Substitutions in a minibinder against bacterial MsrB

The binder covers a surface of bacterial peptide methionine sulfoxide reductase MsrB made of several loops and adjacent strands, where aromatic and other nonpolar side chains lie among charged ones. It is a 65-residue minibinder that meets this surface with two helices and the loop between them.

Target sequence: MTRAFLFAAALLAALPAAAQTTAKRSDADLRRALTPLQYEVTQHAATETPFRNAFWDNHRAGIYVDIVSGEPLFSSLDKFDSGTGWPSFTRPLEPTNIKQNVDRELGMVRTEVRSTHANSHLGHLFDDGPAPTGLRYCINSASLRFVPVDSLQALGYGKYAAAFKAKR

Starting binder sequence: MDRIDVELEFQRGDEEFRRQVRAYAYAISNARTENQRLDAILNMLRAVRRRSEEDGAAVTVRFRR

Structure prediction before any mutation:
Amino acid sequence: MTRAFLFAAALLAALPAAAQTTAKRSDADLRRALTPLQYEVTQHAATETPFRNAFWDNHRAGIYVDIVSGEPLFSSLDKFDSGTGWPSFTRPLEPTNIKQNVDRELGMVRTEVRSTHANSHLGHLFDDGPAPTGLRYCINSASLRFVPVDSLQALGYGKYAAAFKAKR
Amino acid sequence: MDRIDVELEFQRGDEEFRRQVRAYAYAISNARTENQRLDAILNMLRAVRRRSEEDGAAVTVRFRR
Repeated sequence: MTRAFLFAAALLAALPAAAQTTAKRSDADLRRALTPLQYEVTQHAATETPFRNAFWDNHRAGIYVDIVSGEPLFSSLDKFDSGTGWPSFTRPLEPTNIKQNVDRELGMVRTEVRSTHANSHLGHLFDDGPAPTGLRYCINSASLRFVPVDSLQALGYGKYAAAFKAKR
Repeated sequence: MDRIDVELEFQRGDEEFRRQVRAYAYAISNARTENQRLDAILNMLRAVRRRSEEDGAAVTVRFRR
């Protein structure tokens, strides 16, 4: 039996807060509109707790939109159970609504993904996903709002409804 | 490779943070790829650092195999 101790002092490599300099709404408005967790995840790149978030085990048909802007990001048709405790997708619903950045933290290099219009932190992209893409978009539920298939038309997302009919 | 169990000790109790840490430990232990495992470890360390900064408390991390 082998034990290793990591002391919390390793946190001395302080990470700068993720800047929201491209946010279209004032910081005060965002704090009012978002829960504290939603604000910290979208605006400061905090990561939510695995297995204790809204969508890690959501299997309902529908789409996922940015919690700040409502821009469409992912579809349930591309969602898979990664076993990580965070919602995971093989591809974006709207590729132009996703942008990528290099993220370097604690000696690890990751590909951060953000929403294009709201500039919300969403999560990270990995190349260990399943077919057909081999990609895993590992996304924070706190950055997302779920629109079930039955609500697509009513909420202004009707252009996505046909994909669920064709898959049936 | 042996399963890695993670255990955190705090100078003061906080049952909600303990539940959060147990969730990270579960994610680390059940990771299917090395990228999944490393990412879960990184995210746990970020959560521990955030708690330490908010509380000014030392946090001890132990790994078991």

All structures and outcomes here come from computational prediction, and none was measured in a laboratory. Each mutant is built on, and compared with, the best design so far, called the baseline. Substitutions are always in the binder, and target residues are labelled as such.

Mutant 1. E16Q and Y26L alter helix 1, where E16 forms a salt bridge with target R52 and Y26 rests against target F51. Predicted binding is essentially unchanged, and neither is kept. Q16 loses the salt bridge, L26 still meets target F51, and binder A27 and N30 gain contacts with target T84 and G83, respectively, which may offset the loss.

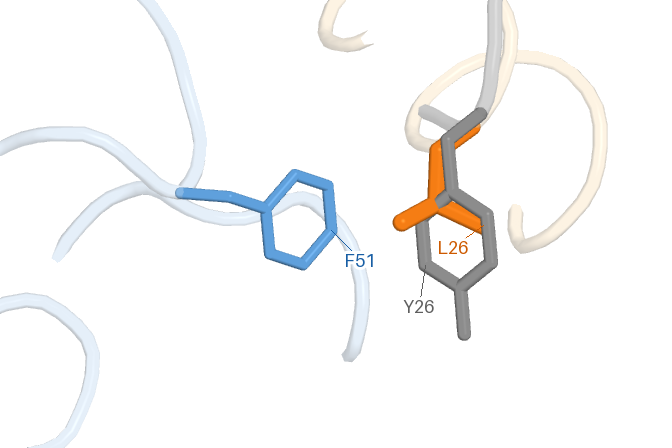
Y26L beside target F51, with the old side chain gray, the new one orange and the target blue. Throughout, dashed lines are the polar contacts of just the one model drawn; the discussion ignores those that don't recur across predictions.

Mutant 2. R19F replaces a helix 1 arginine near the like charge of target R52, and E53A changes a helix 2 residue with no steady contact. The mutant is predicted to bind worse and is dropped. F19 lies against target R52, while binder N43 loses target W86 and other contacts form. These changes do not clearly explain the decline.

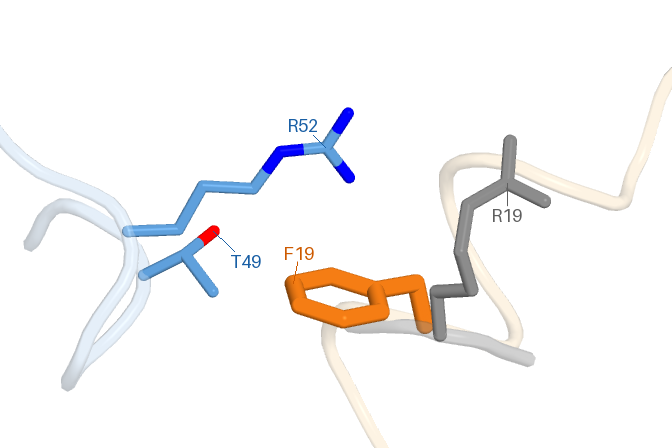
R19F with target T49 and R52.

Mutant 3. V59T and R64M change strand 2 residues that lack stable contact with the target. The model finds binding about as likely as before, so the baseline stays. Neither new side chain engages the target, which probably explains the tolerance.

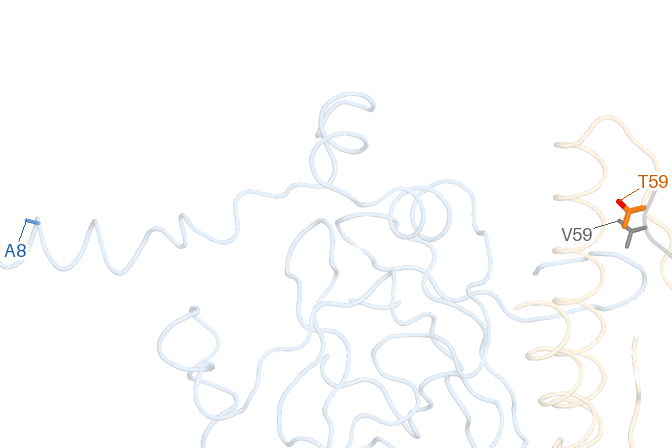
V59T with target A8.

Mutant 4. A27I enlarges a helix 1 residue touching target P50, and R50W replaces a helix 2 residue grazing target E40 and A46. Predicted binding stays about level, and neither is adopted. I27 reaches target P50, F51, T84 and W86, while binder W50 has no steady partner. Binder Q36 and N43 lose target R136 and W86, respectively, so the added bulk may simply trade one contact for another.

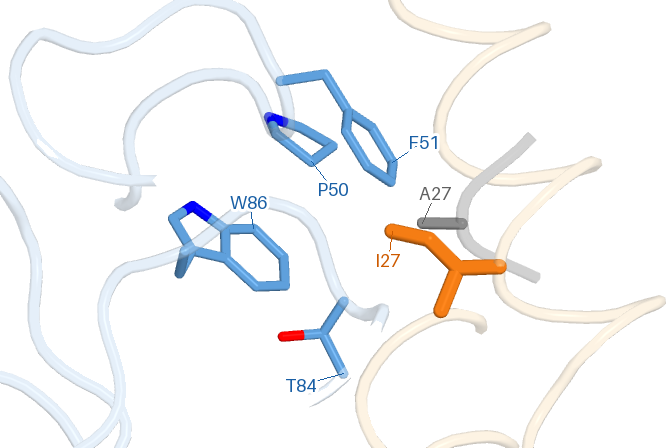
A27I among target P50, F51, T84 and W86.

Mutant 5. E53R in helix 2 and V59R in strand 2 add positive charge at positions without steady target contacts. The mutant is predicted to bind about as well as the baseline, which stands. Neither arginine finds a target partner, suggesting that charge matters little here.

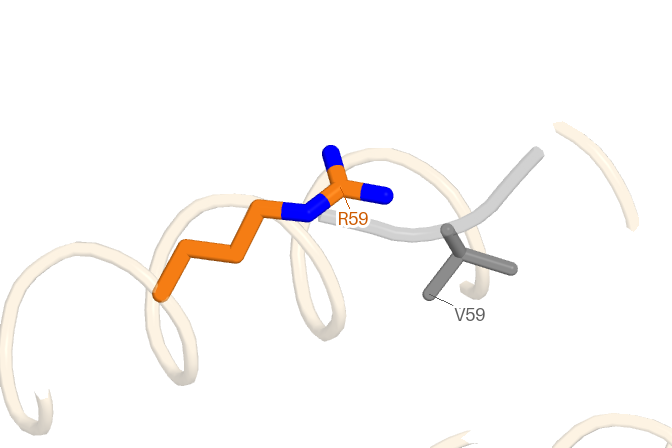
V59R, with the old binder overlaid on the new pose and no target residue near enough to draw.

Mutant 6. V48I in helix 2, V59A in strand 2 and R65H at the C terminus all replace residues with no regular target partner. There is no appreciable change in predicted binding, and none is retained. The new residues likewise stay out of the interface.

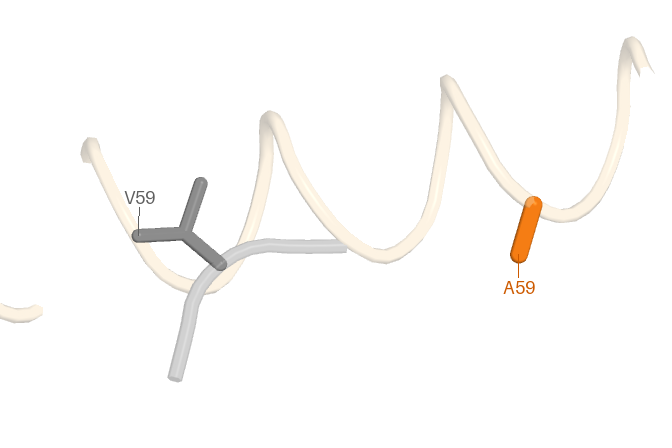
V59A, with the old binder overlaid on the new pose and no target residue within drawing range.

Mutant 7. T33Y replaces the loop threonine that hydrogen-bonds to target D128, and L38F enlarges a helix 2 residue lying against target M108. The pair is predicted to weaken binding greatly and is discarded. The binder cannot be placed reliably, so its new contacts are unknown. Loss of the hydrogen bond or crowding by either ring could be responsible.

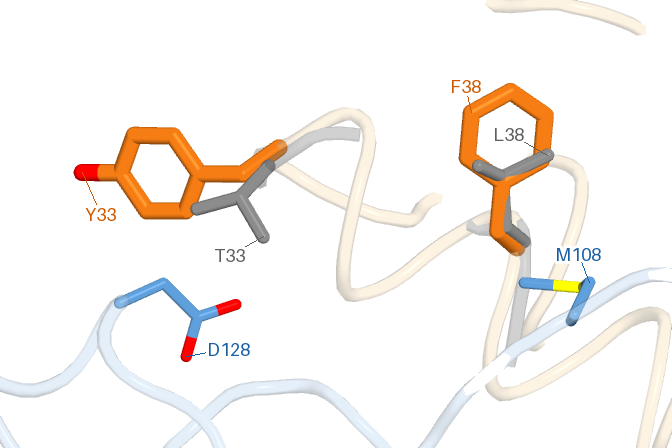
T33Y and L38F with target M108 and D128.

Mutant 8. Q36D and L42I in helix 2 accompany F63Y at a noncontacting strand 2 position. Q36 hydrogen-bonds to the target S82 backbone and touches target T84 and R136, while L42 sits among target E105, L106, M108 and R110. Predicted binding is sharply reduced, and the baseline stays. No dependable pose emerges. Aspartate may be too short to replace glutamine, or isoleucine's branch near the backbone may fit poorly.

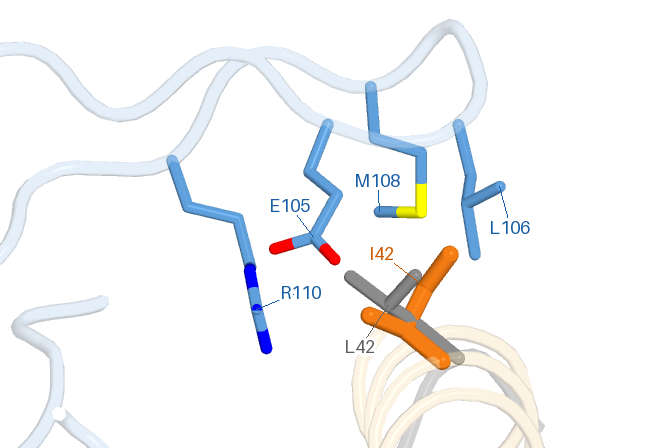
L42I with target E105, L106, M108 and R110.

Mutant 9. N35G removes a helix 2 side chain resting on target F126, L42V shortens the leucine among target E105, L106, M108 and R110, and R65E changes the noncontacting terminus. By the model, the mutant is less likely to bind, and it is not kept. G35 only skims the target, and V42 keeps just target M108 and R110. Reduced packing is a plausible cause, and glycine may also destabilize the helix.

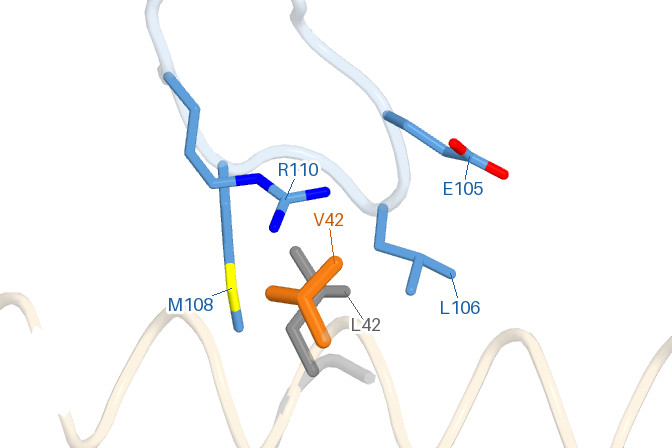
L42V with target E105, L106, M108 and R110.

Mutant 10. T33K and Q36R put positive charges where the binder hydrogen-bonds to target D128 and the target S82 backbone, alongside R65H at the terminus. The mutant is predicted to bind far worse and is set aside. The binder shifts, none of the new residues holds a contact, and binder E16 and R32 lose their salt bridge and hydrogen bonds. The longer side chains may not fit, and target R136 may repel R36.

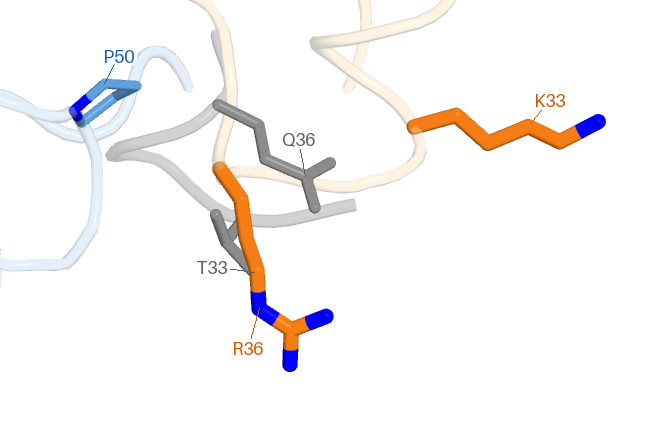
Q36R and T33K with target P50, the old binder overlaid on the new pose.

Mutant 11. R32Y replaces a loop arginine that hydrogen-bonds to the backbone of target D81 and S82, and F63Y alters a strand 2 residue with no steady contact. Predicted binding is reduced, leaving the baseline in place. Y32 only brushes target S82, and Y63 has no partner. The lost hydrogen bonds might contribute, but so might an effect of Y63 on the binder's fold.

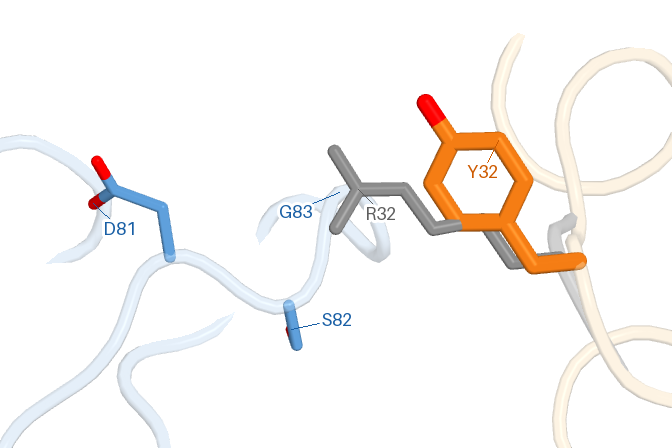
R32Y with target D81, S82 and G83.

Mutant 12. R32Y, at the arginine bonded to target D81 and S82, is paired with L38Q, at the leucine against target M108. The pair is predicted to strengthen binding, and both enter the baseline. Y32 lightly touches target S82 and G83, and Q38 still meets target M108. The arginine's hydrogen bonds thus appear dispensable. Glutamine may suit a partly exposed site by combining packing with a polar tip, although L38Q is never tested alone.

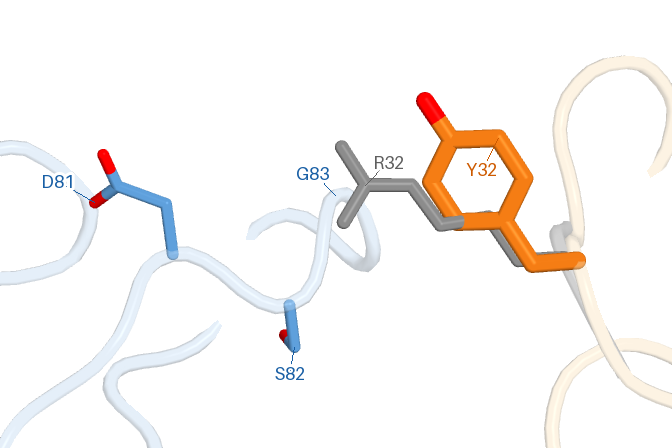
R32Y beside target D81, S82 and G83.

Mutant 13. E16D and R49E alter residues forming salt bridges with target R52 and E105, respectively, and Y24H changes a helix 1 ring lying on target P50 and W86. Predicted binding is about the same, and none is carried forward. D16 scarcely reaches target R52, H24 keeps only target P50, and E49 disengages. The two salt bridges therefore seem to be secondary.

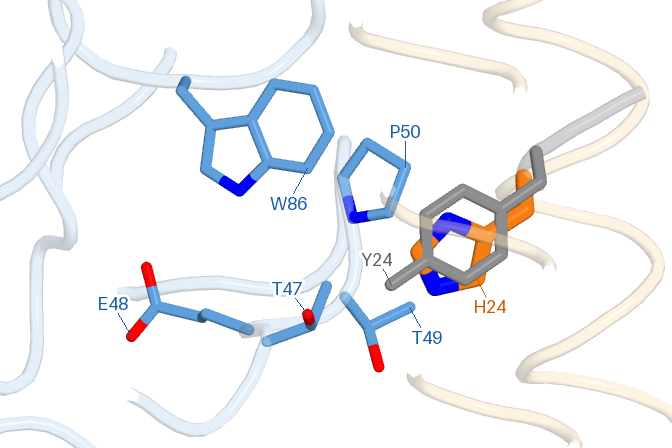
Y24H with target T47, E48, T49, P50 and W86.

Mutant 14. A23F, Y24S and L42D span both helices. A23 touches target P50, Y24 covers target P50 and W86, and L42 nestles against target E105, L106, M108 and R110. The model makes this mutant much less likely to bind, and it is dropped. Its placement is uncertain. Aspartate probably suits neither the nonpolar patch nor the nearby target glutamate, though either helix 1 substitution could also disrupt packing.

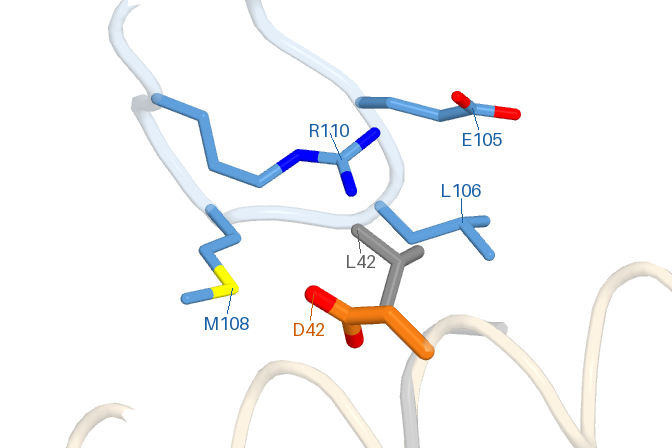
L42D overlaid on the earlier pose, with target E105, L106, M108 and R110.

Mutant 15. Q20I replaces a helix 1 glutamine that touches and hydrogen-bonds to target T49, while N30R in helix 1 and V61I in strand 2 change residues without steady contacts. Predicted binding is improved, and all three join the baseline. I20 lies against target T49, R30 grazes target G83, and I61 has no target partner. Isoleucine may pack well on the threonine's methyl group, but the gain cannot be assigned to one substitution.

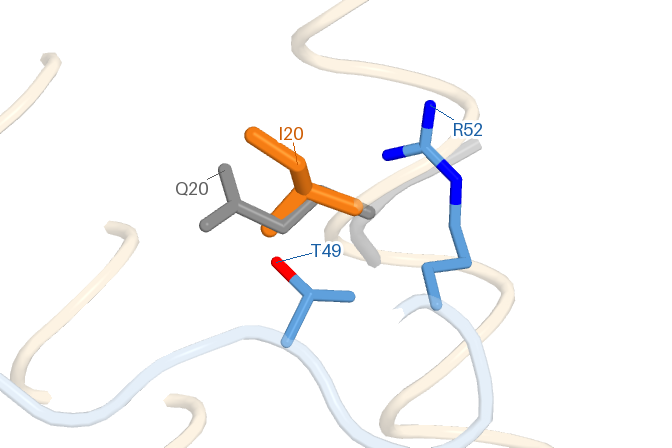
Q20I with target T49 and R52.

Mutant 16. R19W, R30W and Q38F introduce aromatic rings where R19 rests on target R52, R30 skims target G83 and Q38 meets target M108. Together they are predicted to weaken binding severely, and none is kept. The model settles on no reliable pose. Excess bulk is a plausible cause, and F38 also appears in mutant 7, although neither case isolates it.

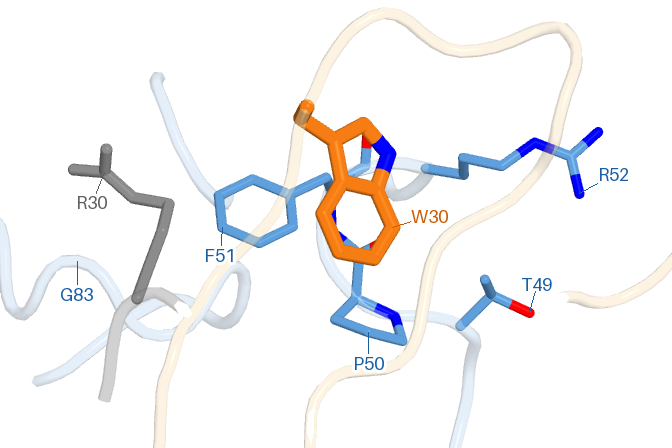
R30W overlaid on the earlier pose, with target T49, P50, F51, R52 and G83.

Mutant 17. R30F replaces the arginine grazing target G83, and Q36H replaces the glutamine against target T84. The mutant is predicted to bind much worse, so the baseline holds. F30 has no lasting contact, H36 still meets target T84, and binder N35 loses a hydrogen bond to target D127. A rigid ring at position 36 may disturb its neighbor, but these modest changes do not fully explain so large a decline.

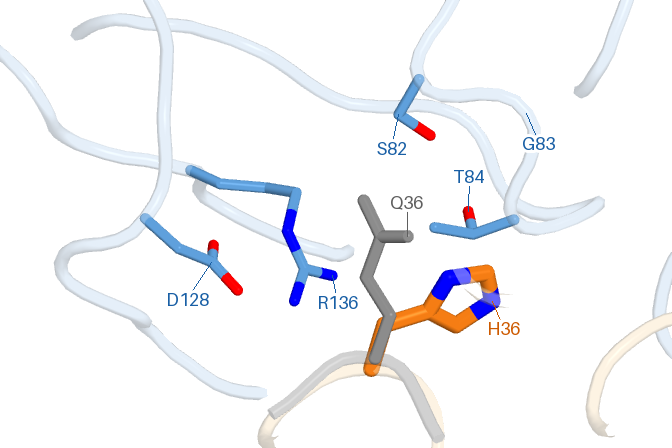
Q36H with target S82, G83, T84, D128 and R136.

Mutant 18. N35Y and Q36D alter the start of helix 2, where N35 touches target F126 and hydrogen-bonds to target D127, and Q36 touches target T84. Predicted binding is greatly reduced, and both are discarded. No trustworthy pose is available. Tyrosine may be too large for the asparagine's site, and aspartate may again lack glutamine's reach.

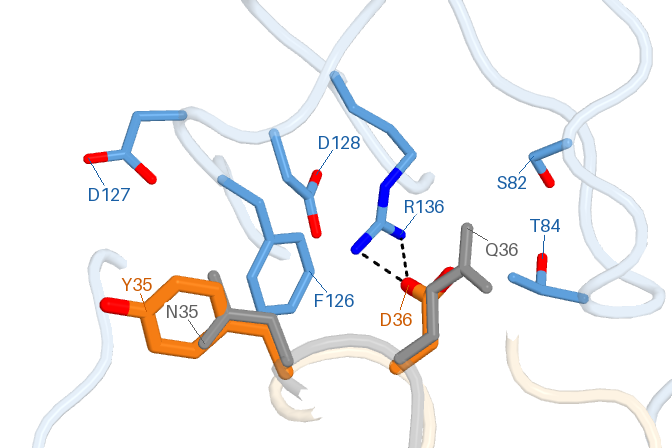
N35Y and Q36D with target S82, T84, F126, D127, D128 and R136.

Mutant 19. R19Y changes the arginine resting on target R52, and R46K changes a helix 2 arginine that hydrogen-bonds to target T47 and the target A45 backbone and pairs with target E105. Binding is far less likely, by the model, and the baseline stays. The new contacts cannot be established. Lysine keeps the charge but probably cannot bridge several partners as arginine does, although Y19 may also contribute.

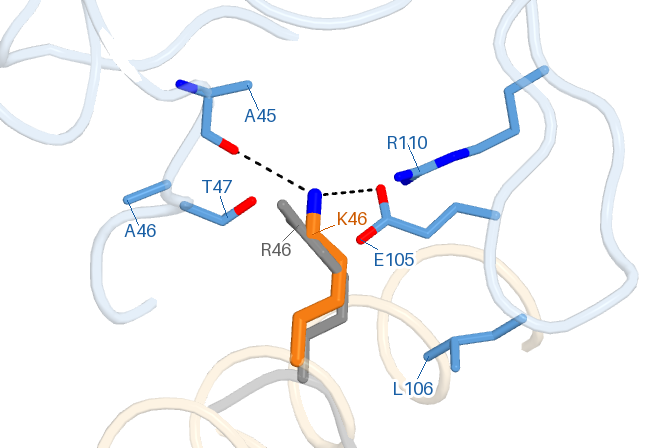
R46K with target A45, A46, T47, E105, L106 and R110.

The best design overall is mutant 15, which carries Q20I, N30R, R32Y, L38Q and V61I. It has a confidently modelled interface and is predicted to bind far better than the starting design.

Final binder sequence: MDRIDVELEFQRGDEEFRRIVRAYAYAISRAYTENQRQDAILNMLRAVRRRSEEDGAAVTIRFRR

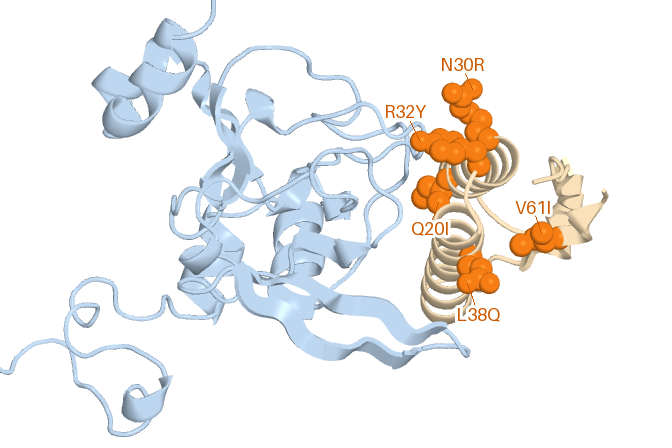
The final complex, with the target pale blue, the binder pale orange and side chains that differ from the start as orange spheres.

The predictions favor a binder whose second helix combines close packing with well-placed polar groups. L42 sits against target L106 and M108, R46 links target A45, T47 and E105, and the neutral amides N35 and Q36 meet target F126, D127 and T84. In the preceding loop, T33 hydrogen-bonds to target D128. Every mutant altering one of these five binder residues has reduced predicted binding, though always alongside other substitutions. Binder D39 and N43 make polar contacts with target R110 but are never varied.

Along helix 1, the favored design lays nonpolar and aromatic side chains, I20, Y24, Y26 and A27, over target T49, P50, F51 and W86, with some latitude in size. Glutamine is compatible with position 38, and the salt bridges from positions 16 and 49 appear optional. The predictions argue against combinations that put aromatic bulk at binder positions 19, 30, 33, 35 or 38, a charge or ring at 36, lysine at 46, or a shorter, differently branched or acidic side chain at 42.